# Side-chain swaps in a minibinder against ribonuclease VapC

The target is ribonuclease VapC from Actinomycetes.

Target sequence: MRLVLDASVLIAWLDPEDAHHEQVLHALNGAAREEWAISSLTLAEVMTRAAADEERFAALGEAIADLELVVLPVDDGDAESLARLRSVSGLRMPDCCVLLTASAHGGRILSTDAQLVRRAGDLGLDARLP

Starting binder sequence: MSESRFEKREMIIEIMSLFFKLISVERRSDDPEDAREARELQMKLLDLKREAQRPGDGEFDDDFLFEYEDVVKEAKKFLEKQ

A model of the two together, with the target as the first chain:
Amino acid sequence: MRLVLDASVLIAWLDPEDAHHEQVLHALNGAAREEWAISSLTLAEVMTRAAADEERFAALGEAIADLELVVLPVDDGDAESLARLRSVSGLRMPDCCVLLTASAHGGRILSTDAQLVRRAGDLGLDARLP
Amino acid sequence: MSESRFEKREMIIEIMSLFFKLISVERRSDDPEDAREARELQMKLLDLKREAQRPGDGEFDDDFLFEYEDVVKEAKKFLEKQ
Repeated sequence: MRLVLDASVLIAWLDPEDAHHEQVLHALNGAAREEWAISSLTLAEVMTRAAADEERFAALGEAIADLELVVLPVDDGDAESLARLRSVSGLRMPDCCVLLTASAHGGRILSTDAQLVRRAGDLGLDARLP
Repeated sequence: MSESRFEKREMIIEIMSLFFKLISVERRSDDPEDAREARELQMKLLDLKREAQRPGDGEFDDDFLFEYEDVVKEAKKFLEKQ
């Protein structure tokens, strides 16, 4: 089984002030035995959110390496698929990378973003809130 | 006891959640003793994460698992008082 991570999940996990922190912690623990997949662009989004706080950024980088995520690149073969996903969904390009990861590689999307979950469902993808 | 509590990934998820909470307490605390304890617990948690990575193919002995549970309980008890 594969879990496809949206940036919002990792951000909520790493920010105790996030309203979804506890729900995300619970959902991630429930999926601990599954393969975790993330687009390289989603991972960059997570690291960007941490970059303003050097201590959190260093700790985040180490923790992410320890999680053994399957990091999936975006290459030139994906350009048409991303353009179609953005046109149909209306989501930001980083969110379209989450959709692409799930559609191209399989798995269920976990996200705290209700709009992303709804749009993924409209496309026939399995997406869930924590 | 569920085996999922002792998976490396589950330990990392819990350790880092507690670690980030302790950073927030250390930064906001007006009490130097609480700030010091928050920092000490941060270091214990990072040591546990490092030790969780050391086993070759990943079975954890009972002494490590007891230490993990004790440090996590200590951190949670401290955080509840904040």

All structures and outcomes here reflect how a computational model sees the interface, and none is a laboratory measurement.

(1) The first variant has valine in place of the binder's Ser17 and is predicted to associate with the target far less readily than the starting design, which remains the template. Ser17, on the first helix, hydrogen-bonds to target His21 and rests against Leu25. With valine, the model finds no reliable placement for the binder. The site probably needs a hydrogen-bonding group, which valine lacks.

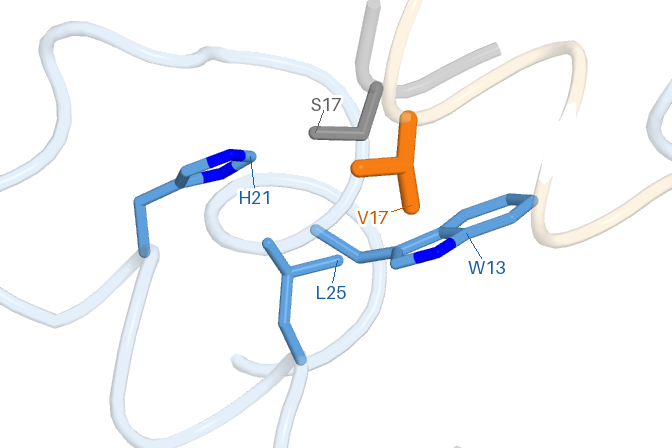
Valine in place of Ser17 with target Trp13, His21 and Leu25, showing the old side chain in gray, the new one in orange and the target residues in blue. In every panel, a dashed line is a polar contact in that particular model; the discussion ignores those that don't recur across predictions.

(2) With valine in place of Ile23, computed binding is lower, and the swap is dropped. Ile23 lies against target Glu55, whereas valine makes no consistent contact. Being one carbon shorter, it seems to fall out of reach in this template.

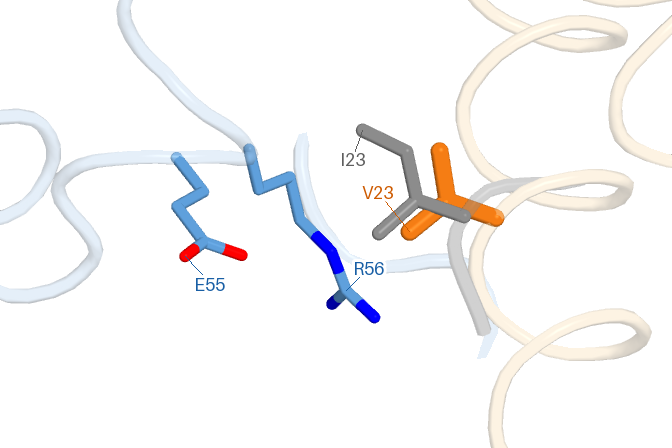
Valine in place of Ile23, with target Glu55 and Arg56.

(3) Glutamine in place of Glu10 raises the predicted affinity, and this variant becomes the template. Glu10 touches target Ala32. Glutamine keeps that contact, lies against Asn29 and hydrogen-bonds to its backbone, while binder Arg5 gains a salt bridge to target Glu68. A neutral amide, which can donate hydrogen bonds as well as accept them, may suit this spot better than a carboxylate.

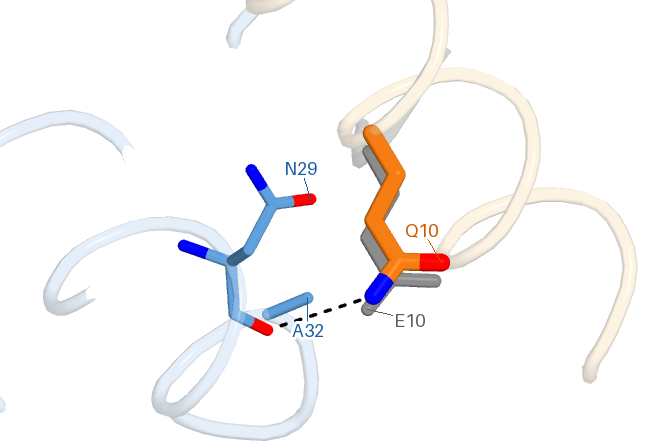
Glutamine in place of Glu10, with target Asn29 and Ala32.

(4) The variant with tyrosine in place of Phe19 performs on par with the template in the model and is not kept. Phe19 sits against target Ala59, which tyrosine only grazes. The added hydroxyl finds no partner, and the reduced contact appears to cost little.

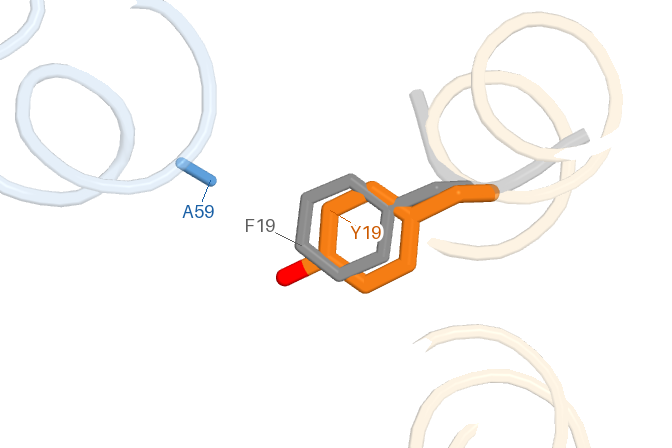
Tyrosine in place of Phe19, with target Ala59.

(5) For lysine in place of Glu26, the prediction is that binding goes up, and the swap is carried forward. Glu26 holds a negative charge near target Glu55, and lysine turns that likely repulsion into a salt bridge. Elsewhere, binder Ile13 gains contact with target Leu25 and Leu67, and binder Phe20 with target Trp13, while binder Lys49 loses a salt bridge to Glu62. The charge reversal is the simplest explanation for the gain.

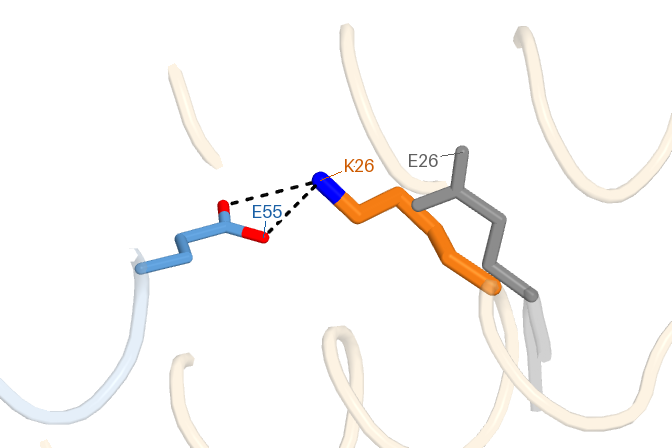
Lysine in place of Glu26, with target Glu55.

(6) Once tyrosine is in place of Ile12, the binder is expected to hold the target more loosely, so isoleucine stays. Ile12 fits against target Asp66 and Leu67, but tyrosine reaches only Asp66. Neighboring binder Ile13 also loses target Trp13 and Leu67, and gains elsewhere, including a hydrogen bond from binder Ser24 to target Arg56, do not compensate. The bulky ring probably disturbs a close fit around Leu67.

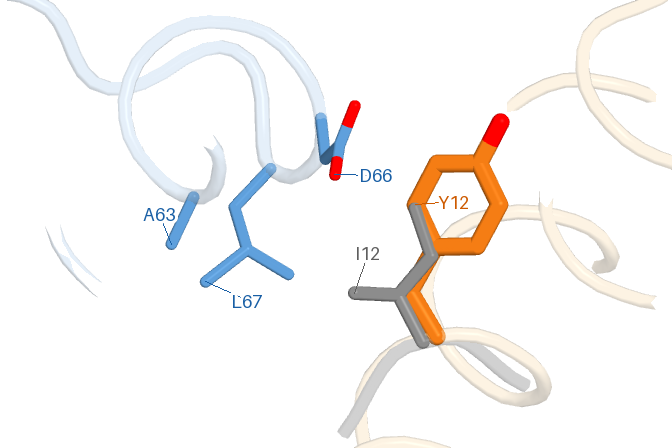
Tyrosine in place of Ile12, with target Ala63, Asp66 and Leu67.

(7) The variant with phenylalanine in place of Met16 associates more readily in the model and becomes the template. Met16 contacts target Trp13, Ala59 and Ala63. Phenylalanine keeps Trp13 and Ala63 and extends to Glu62 and Asp66, while binder Phe20 takes up Ala59 and binder Ser17 gains a hydrogen bond to Trp13. The broad, rigid ring plausibly fills this largely nonpolar site better. The gain comes even though binder Gln10 loses its bond to Asn29 and Arg9 loses side-chain contact with Ala32 and Trp36.

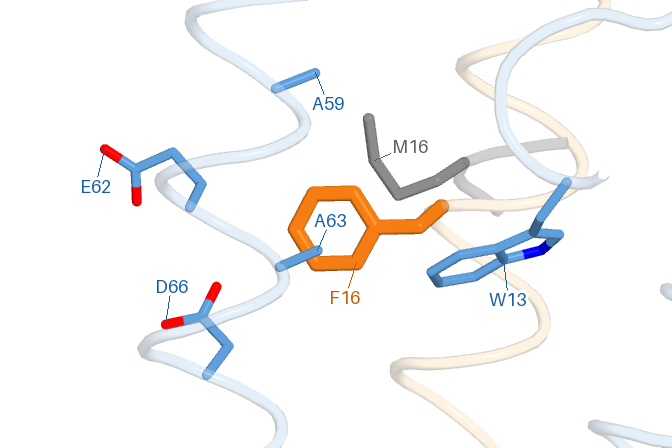
Phenylalanine in place of Met16, with target Trp13, Ala59, Glu62, Ala63 and Asp66.

(8) With glutamate back in place of Lys26, predicted binding is much lower, and lysine is retained. The salt bridge to target Glu55 gives way to a pair of nearby negative charges. Binder Gln42, on the second helix, loses its hydrogen bond to Glu55, and Ser24 loses its bond to target Arg56. This reversal supports the inference that charge at position 26 matters.

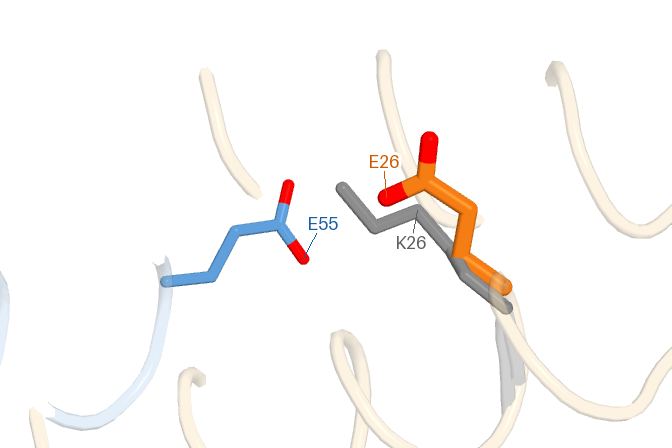
Glutamate in place of Lys26, with target Glu55.

(9) Valine in place of Ile23, now on the updated template, leaves the computed affinity about the same and is not kept. Here both side chains lie against target Glu55 and Arg56. Unlike in variant 2, valine still reaches the target, which suggests that the cost of shortening this residue depends on how the surrounding helix sits.

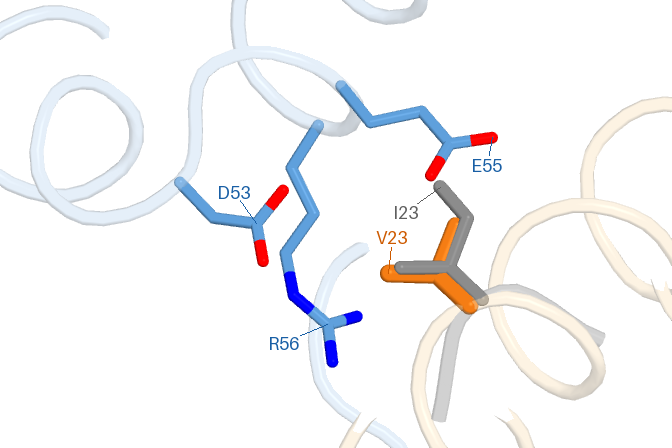
Valine in place of Ile23, with target Asp53, Glu55 and Arg56.

(10) The variant with tyrosine in place of Phe20 is predicted to perform worse than the template and is set aside. Phe20 nestles against target Trp13, Leu14 and Ala59 and has a backbone hydrogen bond with Arg56. Tyrosine keeps the nonpolar contacts and adds Pro16, but that bond disappears, as does the one from binder Ser17 to Trp13. An extra hydroxyl may be hard to accommodate in such hydrophobic surroundings.

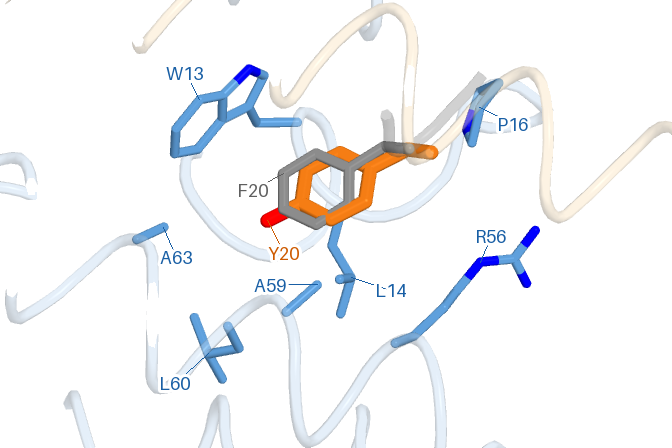
Tyrosine in place of Phe20, with target Trp13, Leu14, Pro16, Arg56, Ala59, Leu60 and Ala63.

(11) For glutamate in place of Arg27, computed binding is essentially flat, and the template stands. Arg27 forms salt bridges with target Asp53 and Glu55. Glutamate sits unfavorably near Asp53 but pairs with Arg56. Because the target offers both charges here, position 27 seems able to find a partner with either sign.

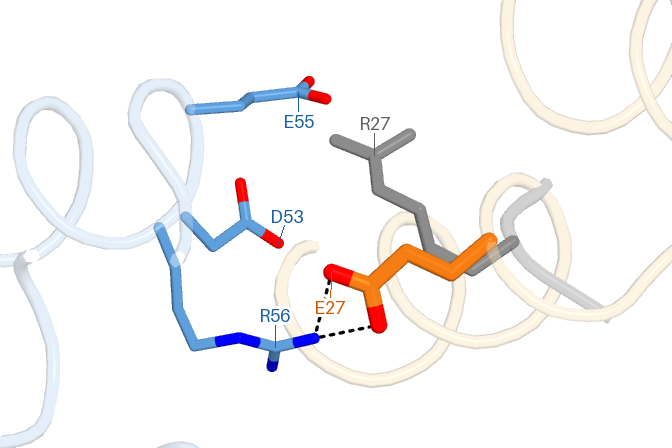
Glutamate in place of Arg27, with target Asp53, Glu55 and Arg56.

(12) With alanine in place of Arg28, the binder is expected to bind much as before, and the swap is not adopted. The salt bridge to Glu17, on a target loop, vanishes, and alanine makes no lasting contact. That pairing apparently contributes little, as is common for salt bridges exposed to water.

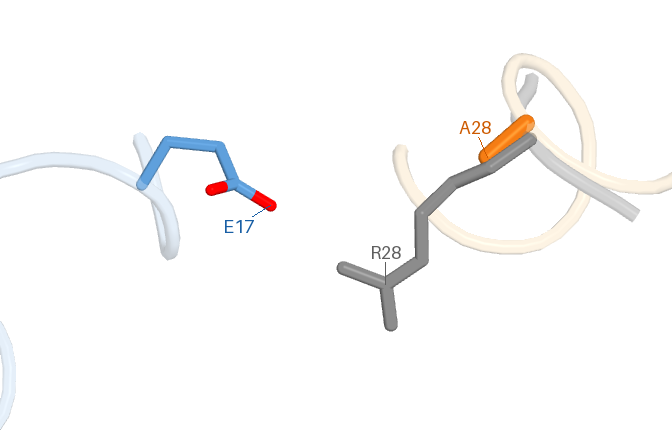
Alanine in place of Arg28, with target Glu17.

(13) The variant with valine in place of Phe16 associates far less readily in the prediction and is discarded. Phe16 spans target Trp13, Glu62, Ala63 and Asp66, and without it the model cannot settle on a binding arrangement. Valine is hydrophobic, but probably too short to cover a site that methionine and phenylalanine both reach.

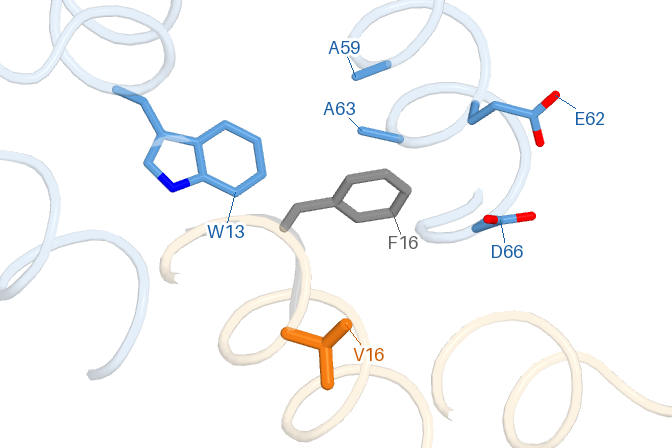
Valine in place of Phe16, laid onto the template's pose, with target Trp13, Ala59, Glu62, Ala63 and Asp66.

(14) With lysine in place of Met1, modelled binding is steady, and the template is unchanged. Met1, just ahead of the first helix, leans on target Arg33, whereas lysine has no regular partner. Binder Ile12 also loses touch with target Asp66. The chain's tip appears to matter little.

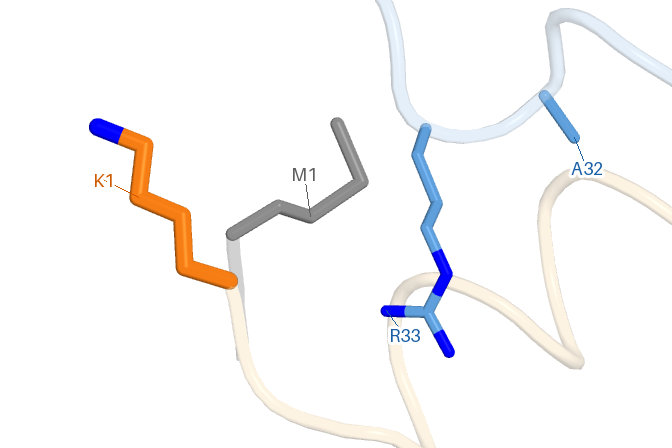
Lysine in place of Met1, with target Ala32 and Arg33.

(15) Tryptophan in place of Arg28 gives about the same predicted affinity and is not carried forward. The ring merely brushes target Glu17, arginine's salt-bridge partner, and binder Arg27 loses its pairing with Glu55. Since alanine and tryptophan are both tolerated, position 28 seems indifferent to size and to the loss of its charge.

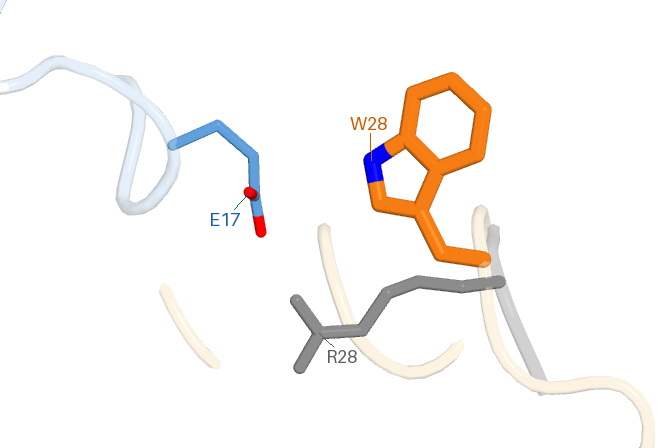
Tryptophan in place of Arg28, with target Glu17.

(16) The variant with alanine in place of Phe6 is computed to perform on par with the template, which is retained. Phe6 covers target Ala32 and Arg33, and alanine touches only Arg33. Meanwhile binder Arg9 gains contact with target Leu67, and Gln10 recovers its bond to the Asn29 backbone. Either the ring contributes little or these adjustments offset its loss.

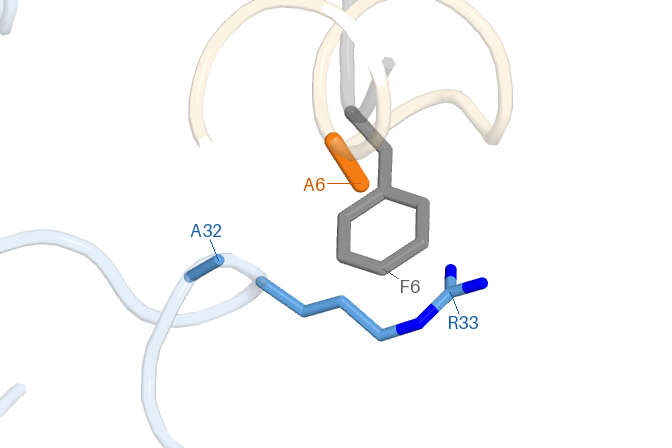
Alanine in place of Phe6, with target Ala32 and Arg33.

(17) For aspartate in place of Ser17, predicted binding is roughly level, and serine stays. In this template serine hydrogen-bonds to target Trp13. Aspartate bonds to His21 instead, and both rest against Leu25. Set beside the large loss with valine in the starting design, this suggests that the position needs a small polar group but can use either partner.

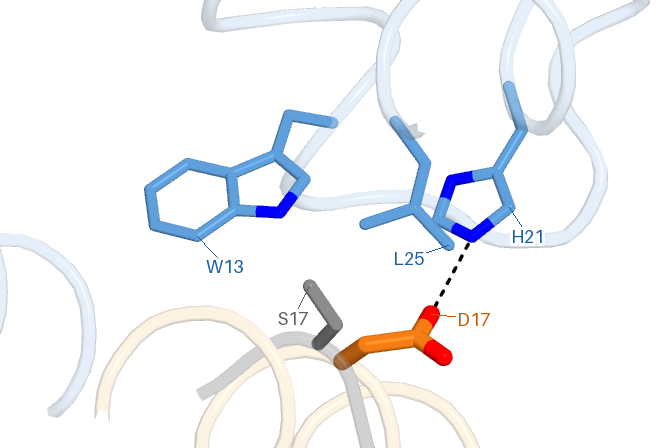
Aspartate in place of Ser17, with target Trp13, His21 and Leu25.

(18) With arginine in place of Lys26, the binder is predicted to bind as before, so lysine is kept. Both residues form a salt bridge with target Glu55. Together with the glutamate results, this points to charge, more than side-chain shape, as the important property here.

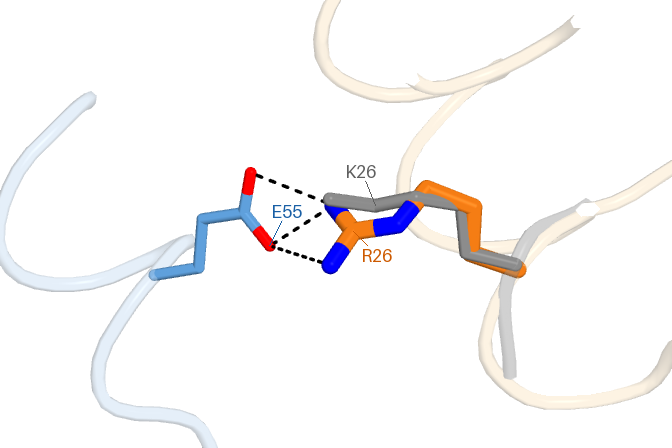
Arginine in place of Lys26, with target Glu55.

(19) The variant with arginine in place of Phe16 is modelled to associate far less readily than the template and is dropped. Arginine still lies against target Trp13, Glu62 and Ala63, and it adds salt bridges to Glu62 and Asp66. Farther along the helix, however, binder Glu3 and Arg5 lose their salt bridges to target Arg33 and Glu68. The local contacts alone do not explain so large a fall. Placing a charged group in this largely nonpolar site may cost more than the new pairings return.

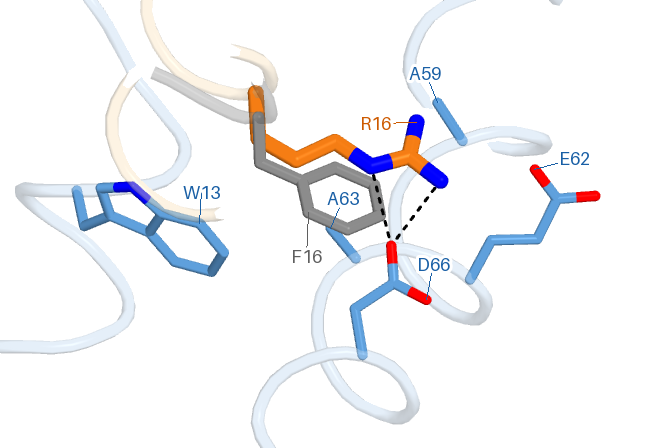
Arginine in place of Phe16, with target Trp13, Ala59, Glu62, Ala63 and Asp66.

The best design overall is variant 7, which has glutamine in place of Glu10, phenylalanine in place of Met16 and lysine in place of Glu26. It is predicted to bind far better than the starting design, and its interface is modelled with confidence.

Final binder sequence: MSESRFEKRQMIIEIFSLFFKLISVKRRSDDPEDAREARELQMKLLDLKREAQRPGDGEFDDDFLFEYEDVVKEAKKFLEKQ

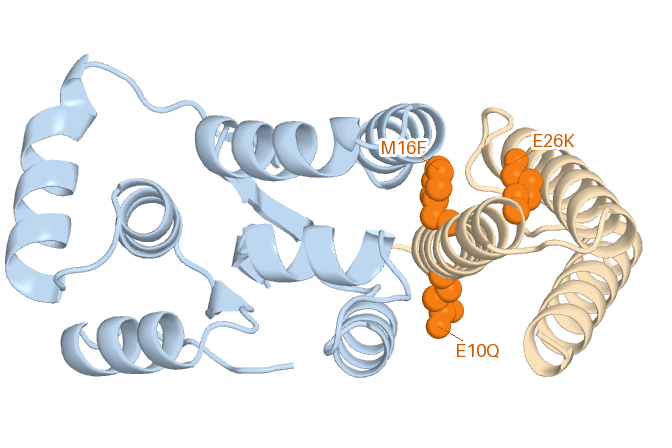
The whole final complex, with the target in pale blue, the binder in pale orange and the side chains that differ from the start as orange spheres.

Against this target, the predictions favor a helix that lays hydrophobic side chains over the surface formed by VapC's Trp13, Leu14, Ala59, Ala63 and Leu67. Binder position 16 does best with a large nonpolar ring, and both a short side chain and a charged one are strongly disfavored there. Phenylalanine at 20 and isoleucine at 12 are each preferred to tyrosine. Isoleucine is the safer choice at 23, where valine is tolerated in only one of the templates tested.

Around that core, the predictions favor a small hydrogen-bonding residue at binder position 17, serine or aspartate rather than valine, facing target Trp13 and His21. Position 26 calls for lysine or arginine opposite target Glu55, and glutamate is to be avoided there. Glutamine is preferred to glutamate at 10, although its bond to target Asn29 does not persist in the final model. Binder Arg9 hydrogen-bonds to the target backbone at Ala32, Glu34 and Leu67, but its importance is untested. Positions 1, 6, 19, 27 and 28 tolerate the swaps tried, so the predictions give priority to the nonpolar fit, the polar group at 17 and the positive charge at 26.